# Tuning a minibinder against DNA polymerase III subunit beta

The starting design is a helical minibinder of 90 residues, set against bacterial DNA polymerase III subunit beta (the sequence here may be just one domain). All structures and outcomes below come from computation, with no affinity ever measured.

Target: MIELIKGNLDKIAALCRRFGVGRLEVFGSAAHGSFDPIRSDVDFLVEFLPGQAMGPWLGNYFDFKAALEELLNRRVDLVMPRAMKNPYFIAEVNRSRTQVYAA

Starting binder: GSKEELVERIKEFAKNNGIDVSEEEIIEALEEVEEEEEDPREIFYKALMKLIKKQYEKNYKTKDPKTMSDQKLSTLYELVKESYEQMENQ

In silico complex, binder last:
């Protein structure tokens, strides 16, 4: 995984605890690809703890995403593993997915 | 009142999350759900599920490839669905 993530693991873990994230993984170029520091988004797989409420307006999800974007100073995409439907995409993600946080 | 507040919440949600819906589409979705529900939070979640499905159909019709944006819409739909189901069980 890229140094941007490695250098912020403690801060990422703090955000995961604050927002009730049970598991966070990085995939794609930020995991071990050709990451473009200017144009590349950081792609995460996120699993929230059982029972973690998203709030009436999904605020927990979007506040977590925004906090990661502020920390990493770039766009962040969040995907839930159970929401992945395309088996071709799933296989590609599985080749690079790397654990960043586990509760 | 209350209906105007729901329209504004859904407009803001759609804008912040890249859901391309008009105010007319939002009102139509709300009116359909209001036939079955009275609780504003239930109406909000059900209307969002309708609108997310419409966005998925729009993406398909424009020949967008199956991409990260489709996975993000699927994630958003599952979050909305789970939040609604938890609220009903409480």
């Amino acid at each position: 995984m890229i140094e941007l993530i490695k250098g912020n693991l403690d801060k990422i873990a703090a955000l995961c605890r604050r927002f009730g994230v049970g598991r966070l993984e990085v995939f794609g170029s930020a995991a071990h690809g050709s990451f473009d520091p200017i144009r590349s988004d950081v792609d995460f797989l996120v699993e929230f703890l059982p029972g973690q409420a998203m709030g009436p307006w999904l605020g927990n999800y979007f506040d977590f995403k925004a906090a990661l974007e502020e920390l990493l100073n770039r766009r962040v995409d969040l995907v839930m593993p159970r929401a992945m439907k395309n088996p071709y995409f799933i296989a590609e993600v599985n080749r690079s997915r790397t654990q960043v946080y586990a509760a | 009142g209350s209906k105007e507040e729901l329209v504004e919440r859904i407009k803001e949600f759609a804008k912040n999350n890249g859901i391309d819906v008009s105010e007319e589409e939002i009102i139509e979705a709300l009116e359909e759900v209001e036939e079955e529900e009275e609780d504003p939070r239930e109406i909000f979640y059900k209307a969002l599920m309708k609108l997310i499905k419409k966005q998925y159909e729009k993406n398909y019709k424009t020949k967008d490839p199956k991409t990260m944006s489709d996975q993000k819409l699927s994630t958003l739909y599952e979050l909305v669905k789970e939040s609604y189901e938890q609220m009903e069980n409480q």

Binder helices 1 and 3 meet a target loop: Arg9 and Phe44 rest on its Trp57, Phe13 on its Leu58, and Arg41 and Tyr45 on its Pro56. Helix 4 supplies the rest. Its Met68 and Gln71 reach target Phe89, Thr75 hydrogen-bonds to the backbone of target Met80, and Leu79 sits against target Met54, Tyr61 and Met80. Binder Lys72 and Glu82 form salt bridges with target Asp77 and Arg82, respectively.

Each design adds substitutions to the baseline, meaning the best design so far. Substitutions always refer to binder positions.

## 1. Arg9His/Phe44Tyr

In the prediction, Arg9His/Phe44Tyr appears to boost binding. Position 9 in helix 1 and position 44 in helix 3 both contact target Trp57 before and after. Histidine offers a ring in place of a flexible charged chain, while tyrosine keeps a ring and adds a hydroxyl. Either might suit the tryptophan better. Both carry forward.

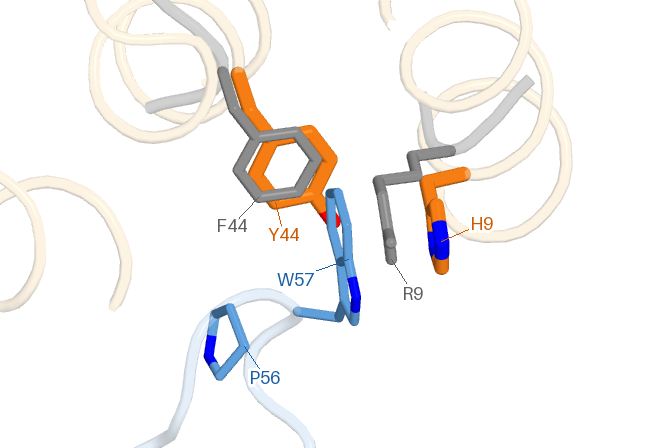
Arg9His and Phe44Tyr beside target Pro56 and Trp57, with old side chains gray, new ones orange and target residues blue. These views use one predicted model apiece and draw its polar contacts as dashes; the discussion ignores those that don't recur across predictions.

## 2. Phe13Glu/Lys66Asp/Leu76Phe

Introduced into this binder, Phe13Glu/Lys66Asp/Leu76Phe is predicted to impair binding severely, leaving no reliable model of the complex. In the baseline, Phe13 covers target Leu58 and Phe62, Leu76 meets target Tyr61 and Phe62, and loop residue Lys66 touches target Asn86. A carboxylate against that greasy patch could be costly, as could a bulkier ring at 76. The baseline stays.

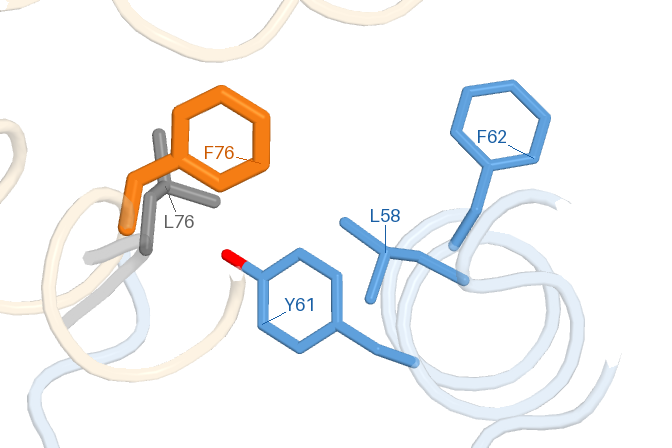
Leu76Phe with target Leu58, Tyr61 and Phe62.

## 3. Lys3Leu/Met68Leu

Applied to the baseline, Lys3Leu/Met68Leu favors binding in the model. Position 3 makes no lasting target contact either way. In helix 4, Met68 touches target Phe27, Asp43, Asp77, Val79 and Phe89, whereas Leu68 keeps only Asp77 and Phe89. Elsewhere, binder Tyr45 gains a hydrogen bond to the target Trp57 backbone, and binder Lys66 leaves target Asn86. The less flexible leucine may seat better despite its smaller footprint. Both substitutions are kept.

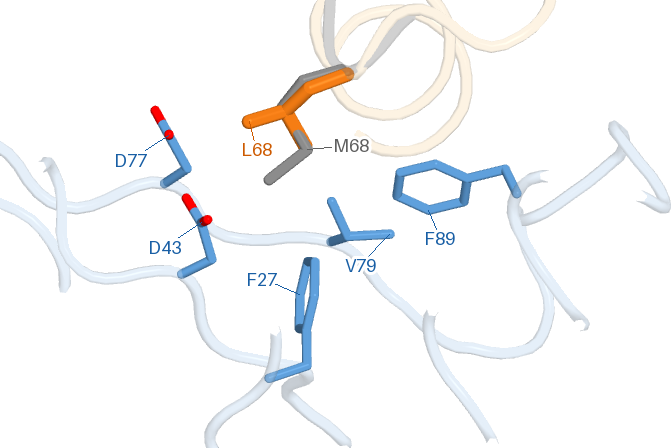
Met68Leu with target Phe27, Asp43, Asp77, Val79 and Phe89.

## 4. Tyr44Leu/Thr75Tyr

By the calculation, Tyr44Leu/Thr75Tyr appears to compromise binding badly, and the binder can no longer be placed with confidence. The pair removes the ring that meets target Trp57 and the small helix 4 threonine that fits against target Val79 and Met80, bonding to the latter's backbone. Tyrosine may be too large there, though the lost ring could also contribute. Neither is retained.

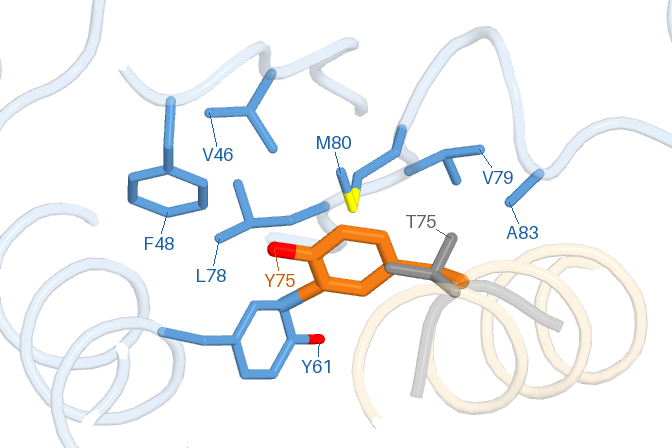
Thr75Tyr among target residues including Tyr61, Val79, Met80 and Ala83.

## 5. Gln71Arg/Glu78Arg

In this binder, Gln71Arg/Glu78Arg impairs predicted binding. Arg71 keeps target Val79 and Phe89 but trades a hydrogen bond to the Lys85 backbone for salt bridges with Asp43 and Asp77. Further along helix 4, Arg78 lies against target Met80, Arg82 and Ala83, without the glutamate's salt bridge to Arg82. Repulsion between the neighboring arginines may outweigh the new ion pairs. The baseline stands.

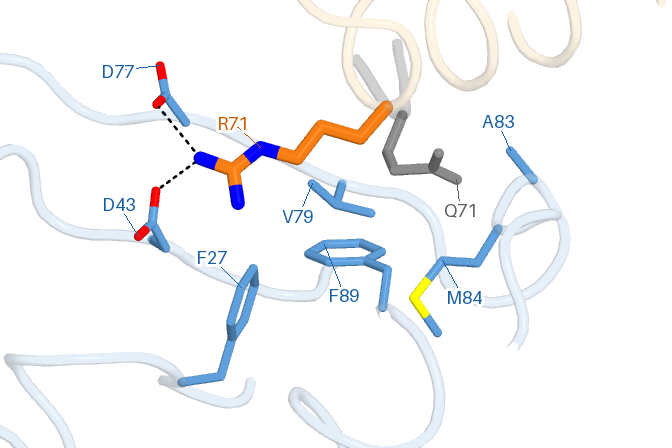
Gln71Arg with target residues including Asp43, Asp77, Val79 and Phe89.

## 6. Tyr56Gln/Gln71Tyr/Thr75Met

Added to the baseline, Tyr56Gln/Gln71Tyr/Thr75Met strongly disfavors modelled binding, and no dependable pose emerges. Binder Tyr56, in helix 3, only grazes target Lys85, while Gln71 and Thr75 both contact target Val79 and bond to the target backbone. Enlarging both could push helix 4 away. As in design 4, a bigger residue at 75 accompanies a large loss, though neither design isolates it. The set is dropped.

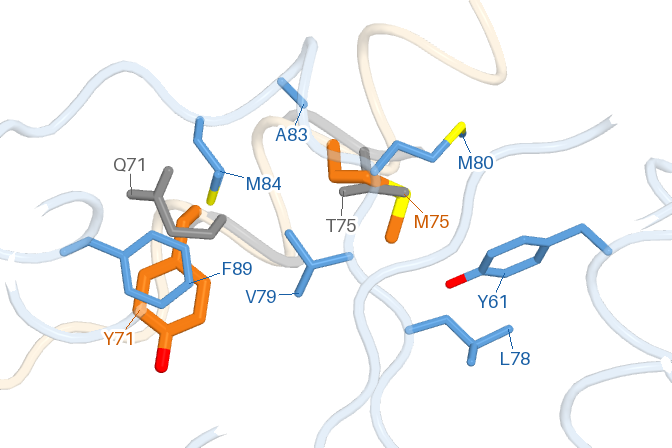
Gln71Tyr and Thr75Met near target Val79, Met80, Met84 and Phe89.

## 7. Pro65Asn/Lys66Phe

In the model, Pro65Asn/Lys66Phe appears to be neutral for binding. Both sit in the loop before helix 4. The backbone hydrogen bond from position 65 to target Asn86 disappears, and position 66 shifts from target Tyr88 to Asn86. These contacts may matter little, or the changes may cancel. The baseline is unchanged.

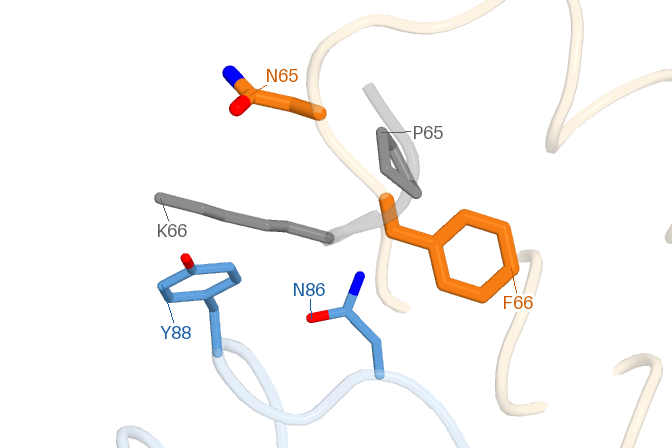
Pro65Asn and Lys66Phe beside target Asn86 and Tyr88.

## 8. Asn17Ala/Glu78Ile

Once introduced, Asn17Ala/Glu78Ile is predicted to improve binding. Ile78 gives up the salt bridge to target Arg82 but lies against Met80, Ala83 and Arg82 itself. In helix 1, Ala17 loses target Phe62, which binder Asn16 picks up, and binder Val80 replaces binder Leu79 against target Leu58. Arg78 reached the same neighbors as Ile78, so an uncharged, nonpolar side chain may be what suits this spot. Both join the baseline.

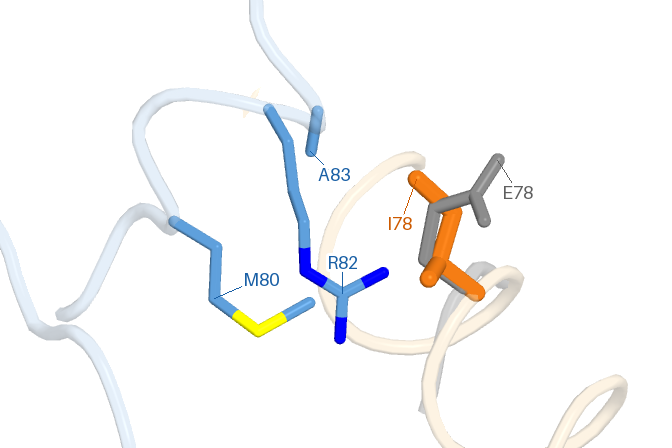
Glu78Ile with target Met80, Arg82 and Ala83.

## 9. Gly18Glu/Thr67Leu/Asp70Leu

On the new baseline, Gly18Glu/Thr67Leu/Asp70Leu favors predicted binding. Glu18, in the loop after helix 1, makes a salt bridge with target Arg75 where glycine had no stable contact. Leu67 keeps target Phe89 and adds Asn86, and binder Phe13 picks up target Leu58 again. Position 70 stays off the interface, though leucine may stabilize helix 4 better than aspartate. The credit cannot be divided, and all three carry forward.

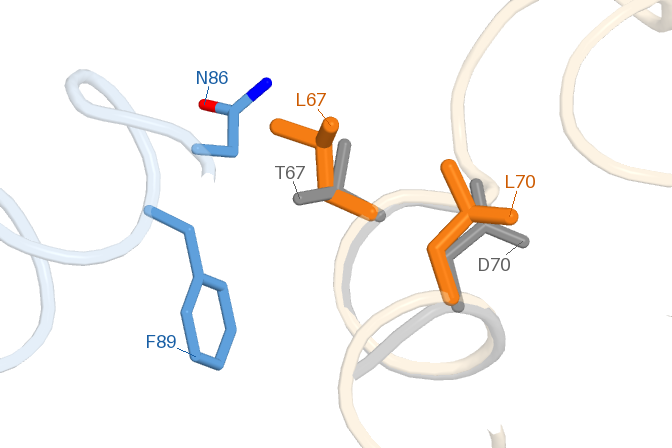
Thr67Leu and Asp70Leu with target Asn86 and Phe89.

## 10. Gln71Asn/Ser74Ala

Computationally, Gln71Asn/Ser74Ala appears to leave binding about the same. The shorter Asn71 still contacts target Val79 and Phe89 but loses the hydrogen bond to the Lys85 backbone. Ala74 only brushes target Ala83, where serine sat more closely. That hydrogen bond therefore looks dispensable. The baseline keeps Gln71 and Ser74.

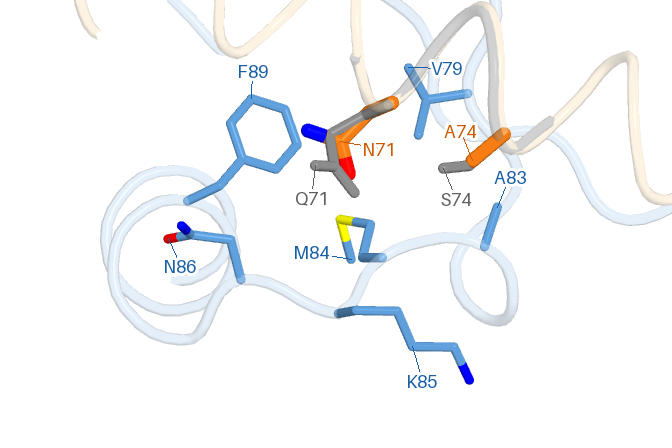
Gln71Asn and Ser74Ala near target Val79, Ala83, Lys85 and Phe89.

## 11. Ala17Leu/Arg41Glu/Leu67Phe

Placed in this binder, Ala17Leu/Arg41Glu/Leu67Phe is expected to impair binding. Position 17, by now touching target Phe62, extends to Tyr61 and Lys65 as leucine, while binder Leu76 loses Phe62. Glu41 drops the arginine's contact with target Pro56, and Phe67 keeps the same partners, Asn86 and Phe89. Leu17 may crowd Leu76 aside, or the loss at Pro56 may matter. None is kept.

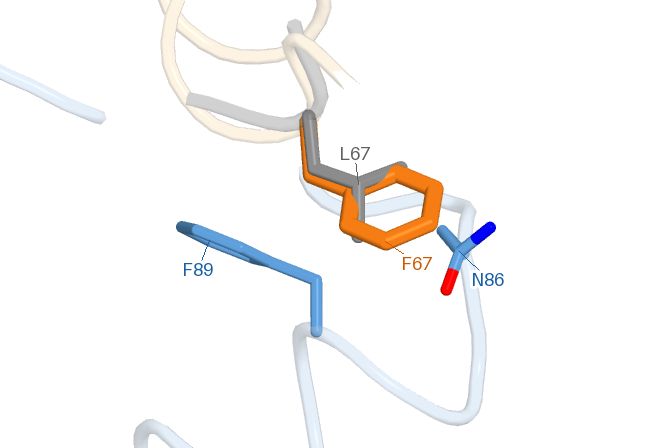
Leu67Phe beside target Asn86 and Phe89.

## 12. Tyr44Phe/Leu79Ala

Applied to the baseline, Tyr44Phe/Leu79Ala heavily disfavors computed binding. Phe44 still rests on target Trp57, as it does in the starting design. Binder Leu79 fills the space among target Met54, Tyr61 and Met80, whereas alanine only skims Leu58 and Met80. An emptied hydrophobic pocket is the likelier cause, although the missing hydroxyl is not tested separately. The baseline holds.

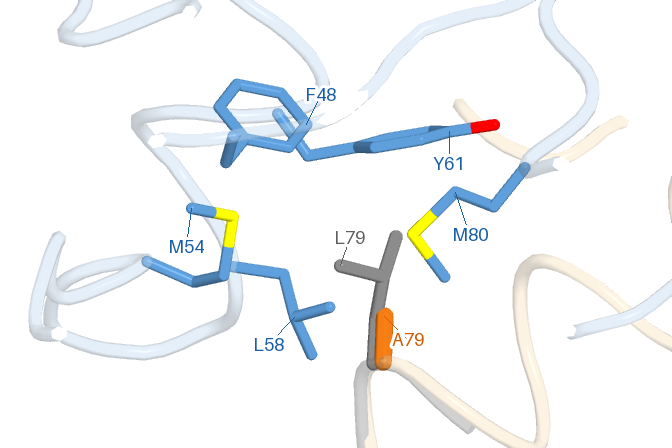
Leu79Ala among target Phe48, Met54, Leu58, Tyr61 and Met80.

## 13. Glu18Gly/Gln71Glu

According to the prediction, Glu18Gly/Gln71Glu appears to be neutral. Gly18 forfeits the salt bridge to target Arg75. Glu71 keeps the glutamine's contacts and adds target Met84 and a hydrogen bond to the Asn86 backbone, while binder Ser74 bonds to the target Ala83 backbone. Either the salt bridge is worth little or these gains offset it. The baseline remains.

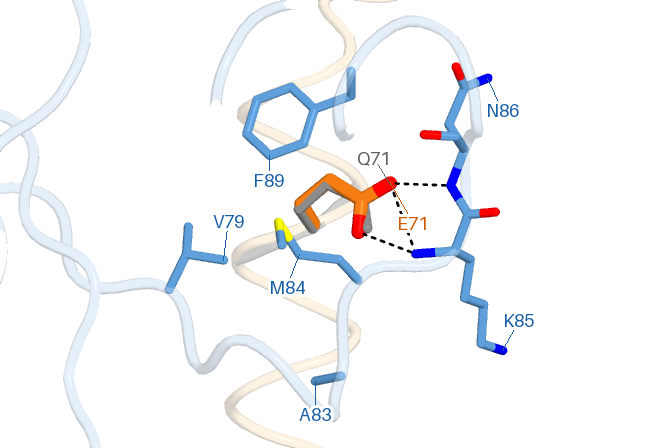
Gln71Glu near target Val79, Met84, Lys85, Asn86 and Phe89.

## 14. Ile10Val/Lys72Ile

Introduced together, Ile10Val/Lys72Ile improves modelled binding. Position 10 in helix 1 has no persistent target contact before or after. Ile72 stays against target Asp77 but cannot form the lysine's salt bridge. An exposed ion pair often gains little over hydration, so a compact side chain may serve better, although Val10 could also help from within the fold. Both are adopted.

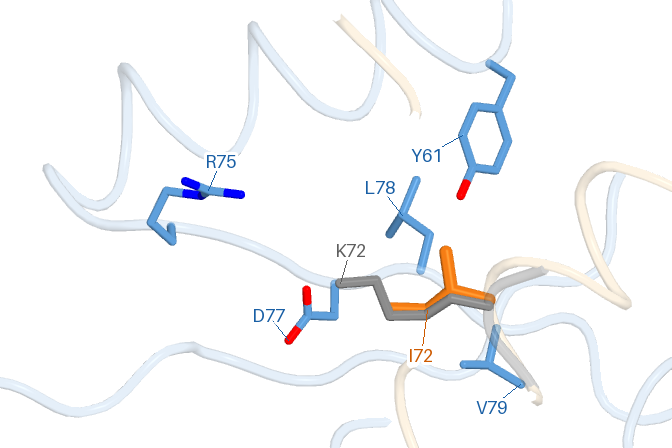
Lys72Ile with target Tyr61, Arg75, Asp77, Leu78 and Val79.

## 15. Val33Ala/Arg41Lys/Gln71Asn

On this baseline, Val33Ala/Arg41Lys/Gln71Asn is predicted to be binding-neutral. Position 33 in helix 2 is off the interface. Lys41 only grazes target Pro56, where arginine contacts both Pro56 and Trp57, and Asn71 again loses the bond to the target Lys85 backbone. Binder Leu67 takes over target Phe89 from Leu68. These positions seem to tolerate conservative changes, but the baseline stays.

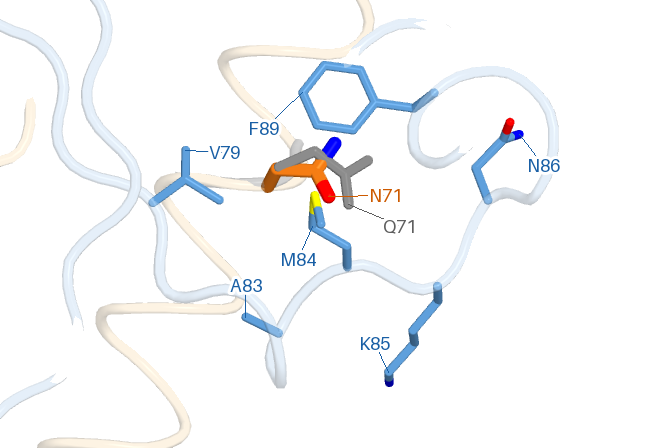
Gln71Asn near target Val79, Lys85 and Phe89.

## 16. Ser69Ile/Asn89Lys

In the calculation, Ser69Ile/Asn89Lys appears to compromise binding severely. Neither helix 4 position holds a target contact before or after. Elsewhere, binder Leu67 gains target Asn86 and binder Tyr45 loses its packing against target Pro56. These small shifts do not explain so large a drop. Both substitutions are discarded.

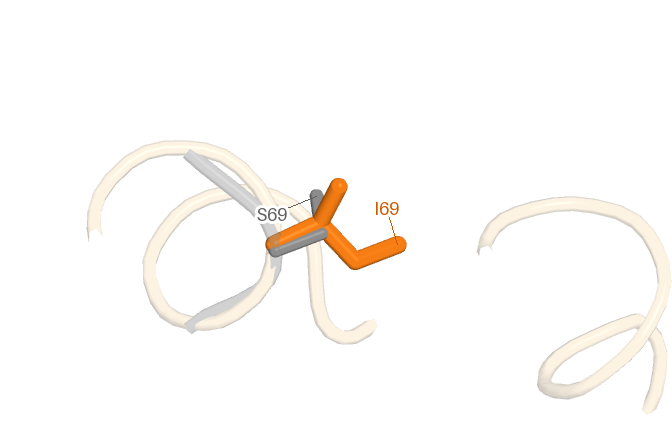
Ser69Ile, with no target residue near enough to draw.

## The resulting binder

Design 14 is the best overall, with a confidently modelled interface and predicted binding far better than the start. It carries Lys3Leu/Arg9His/Ile10Val/Asn17Ala/Gly18Glu/Phe44Tyr/Thr67Leu/Met68Leu/Asp70Leu/Lys72Ile/Glu78Ile.

Final binder: GSLEELVEHVKEFAKNAEIDVSEEEIIEALEEVEEEEEDPREIYYKALMKLIKKQYEKNYKTKDPKLLSLQILSTLYILVKESYEQMENQ

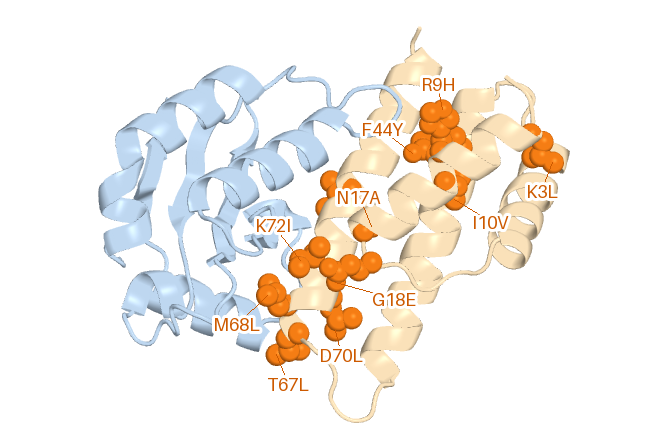
The whole final complex, with the target pale blue, the binder pale orange and side chains that differ from the start as orange spheres.

## What this target wants

The predictions favor a largely hydrophobic interface, though every substitution was tested alongside others. Around target Pro56 and Trp57, they favor rings at binder positions 9, 44 and 45. The patch formed by target Met54, Leu58, Tyr61, Phe62 and Met80 suits binder Phe13, Leu76 and especially a full-sized Leu79.

Along helix 4, the models favor a small threonine at 75, bonded to the target Met80 backbone, with leucine at 68 and isoleucine at 72 and 78, even at the cost of salt bridges. Position 71 accepts glutamine, asparagine or glutamate against target Val79 and Phe89. Binder Glu82 pairs with target Arg82 in both the starting and final designs but is never varied.

The predictions argue against charge at binder position 13, extra bulk at 75 or 76, shrinking 79, and arginines at 71 and 78 together. They also advise caution at 69 and 89, since positions with no target contact are not necessarily free to change.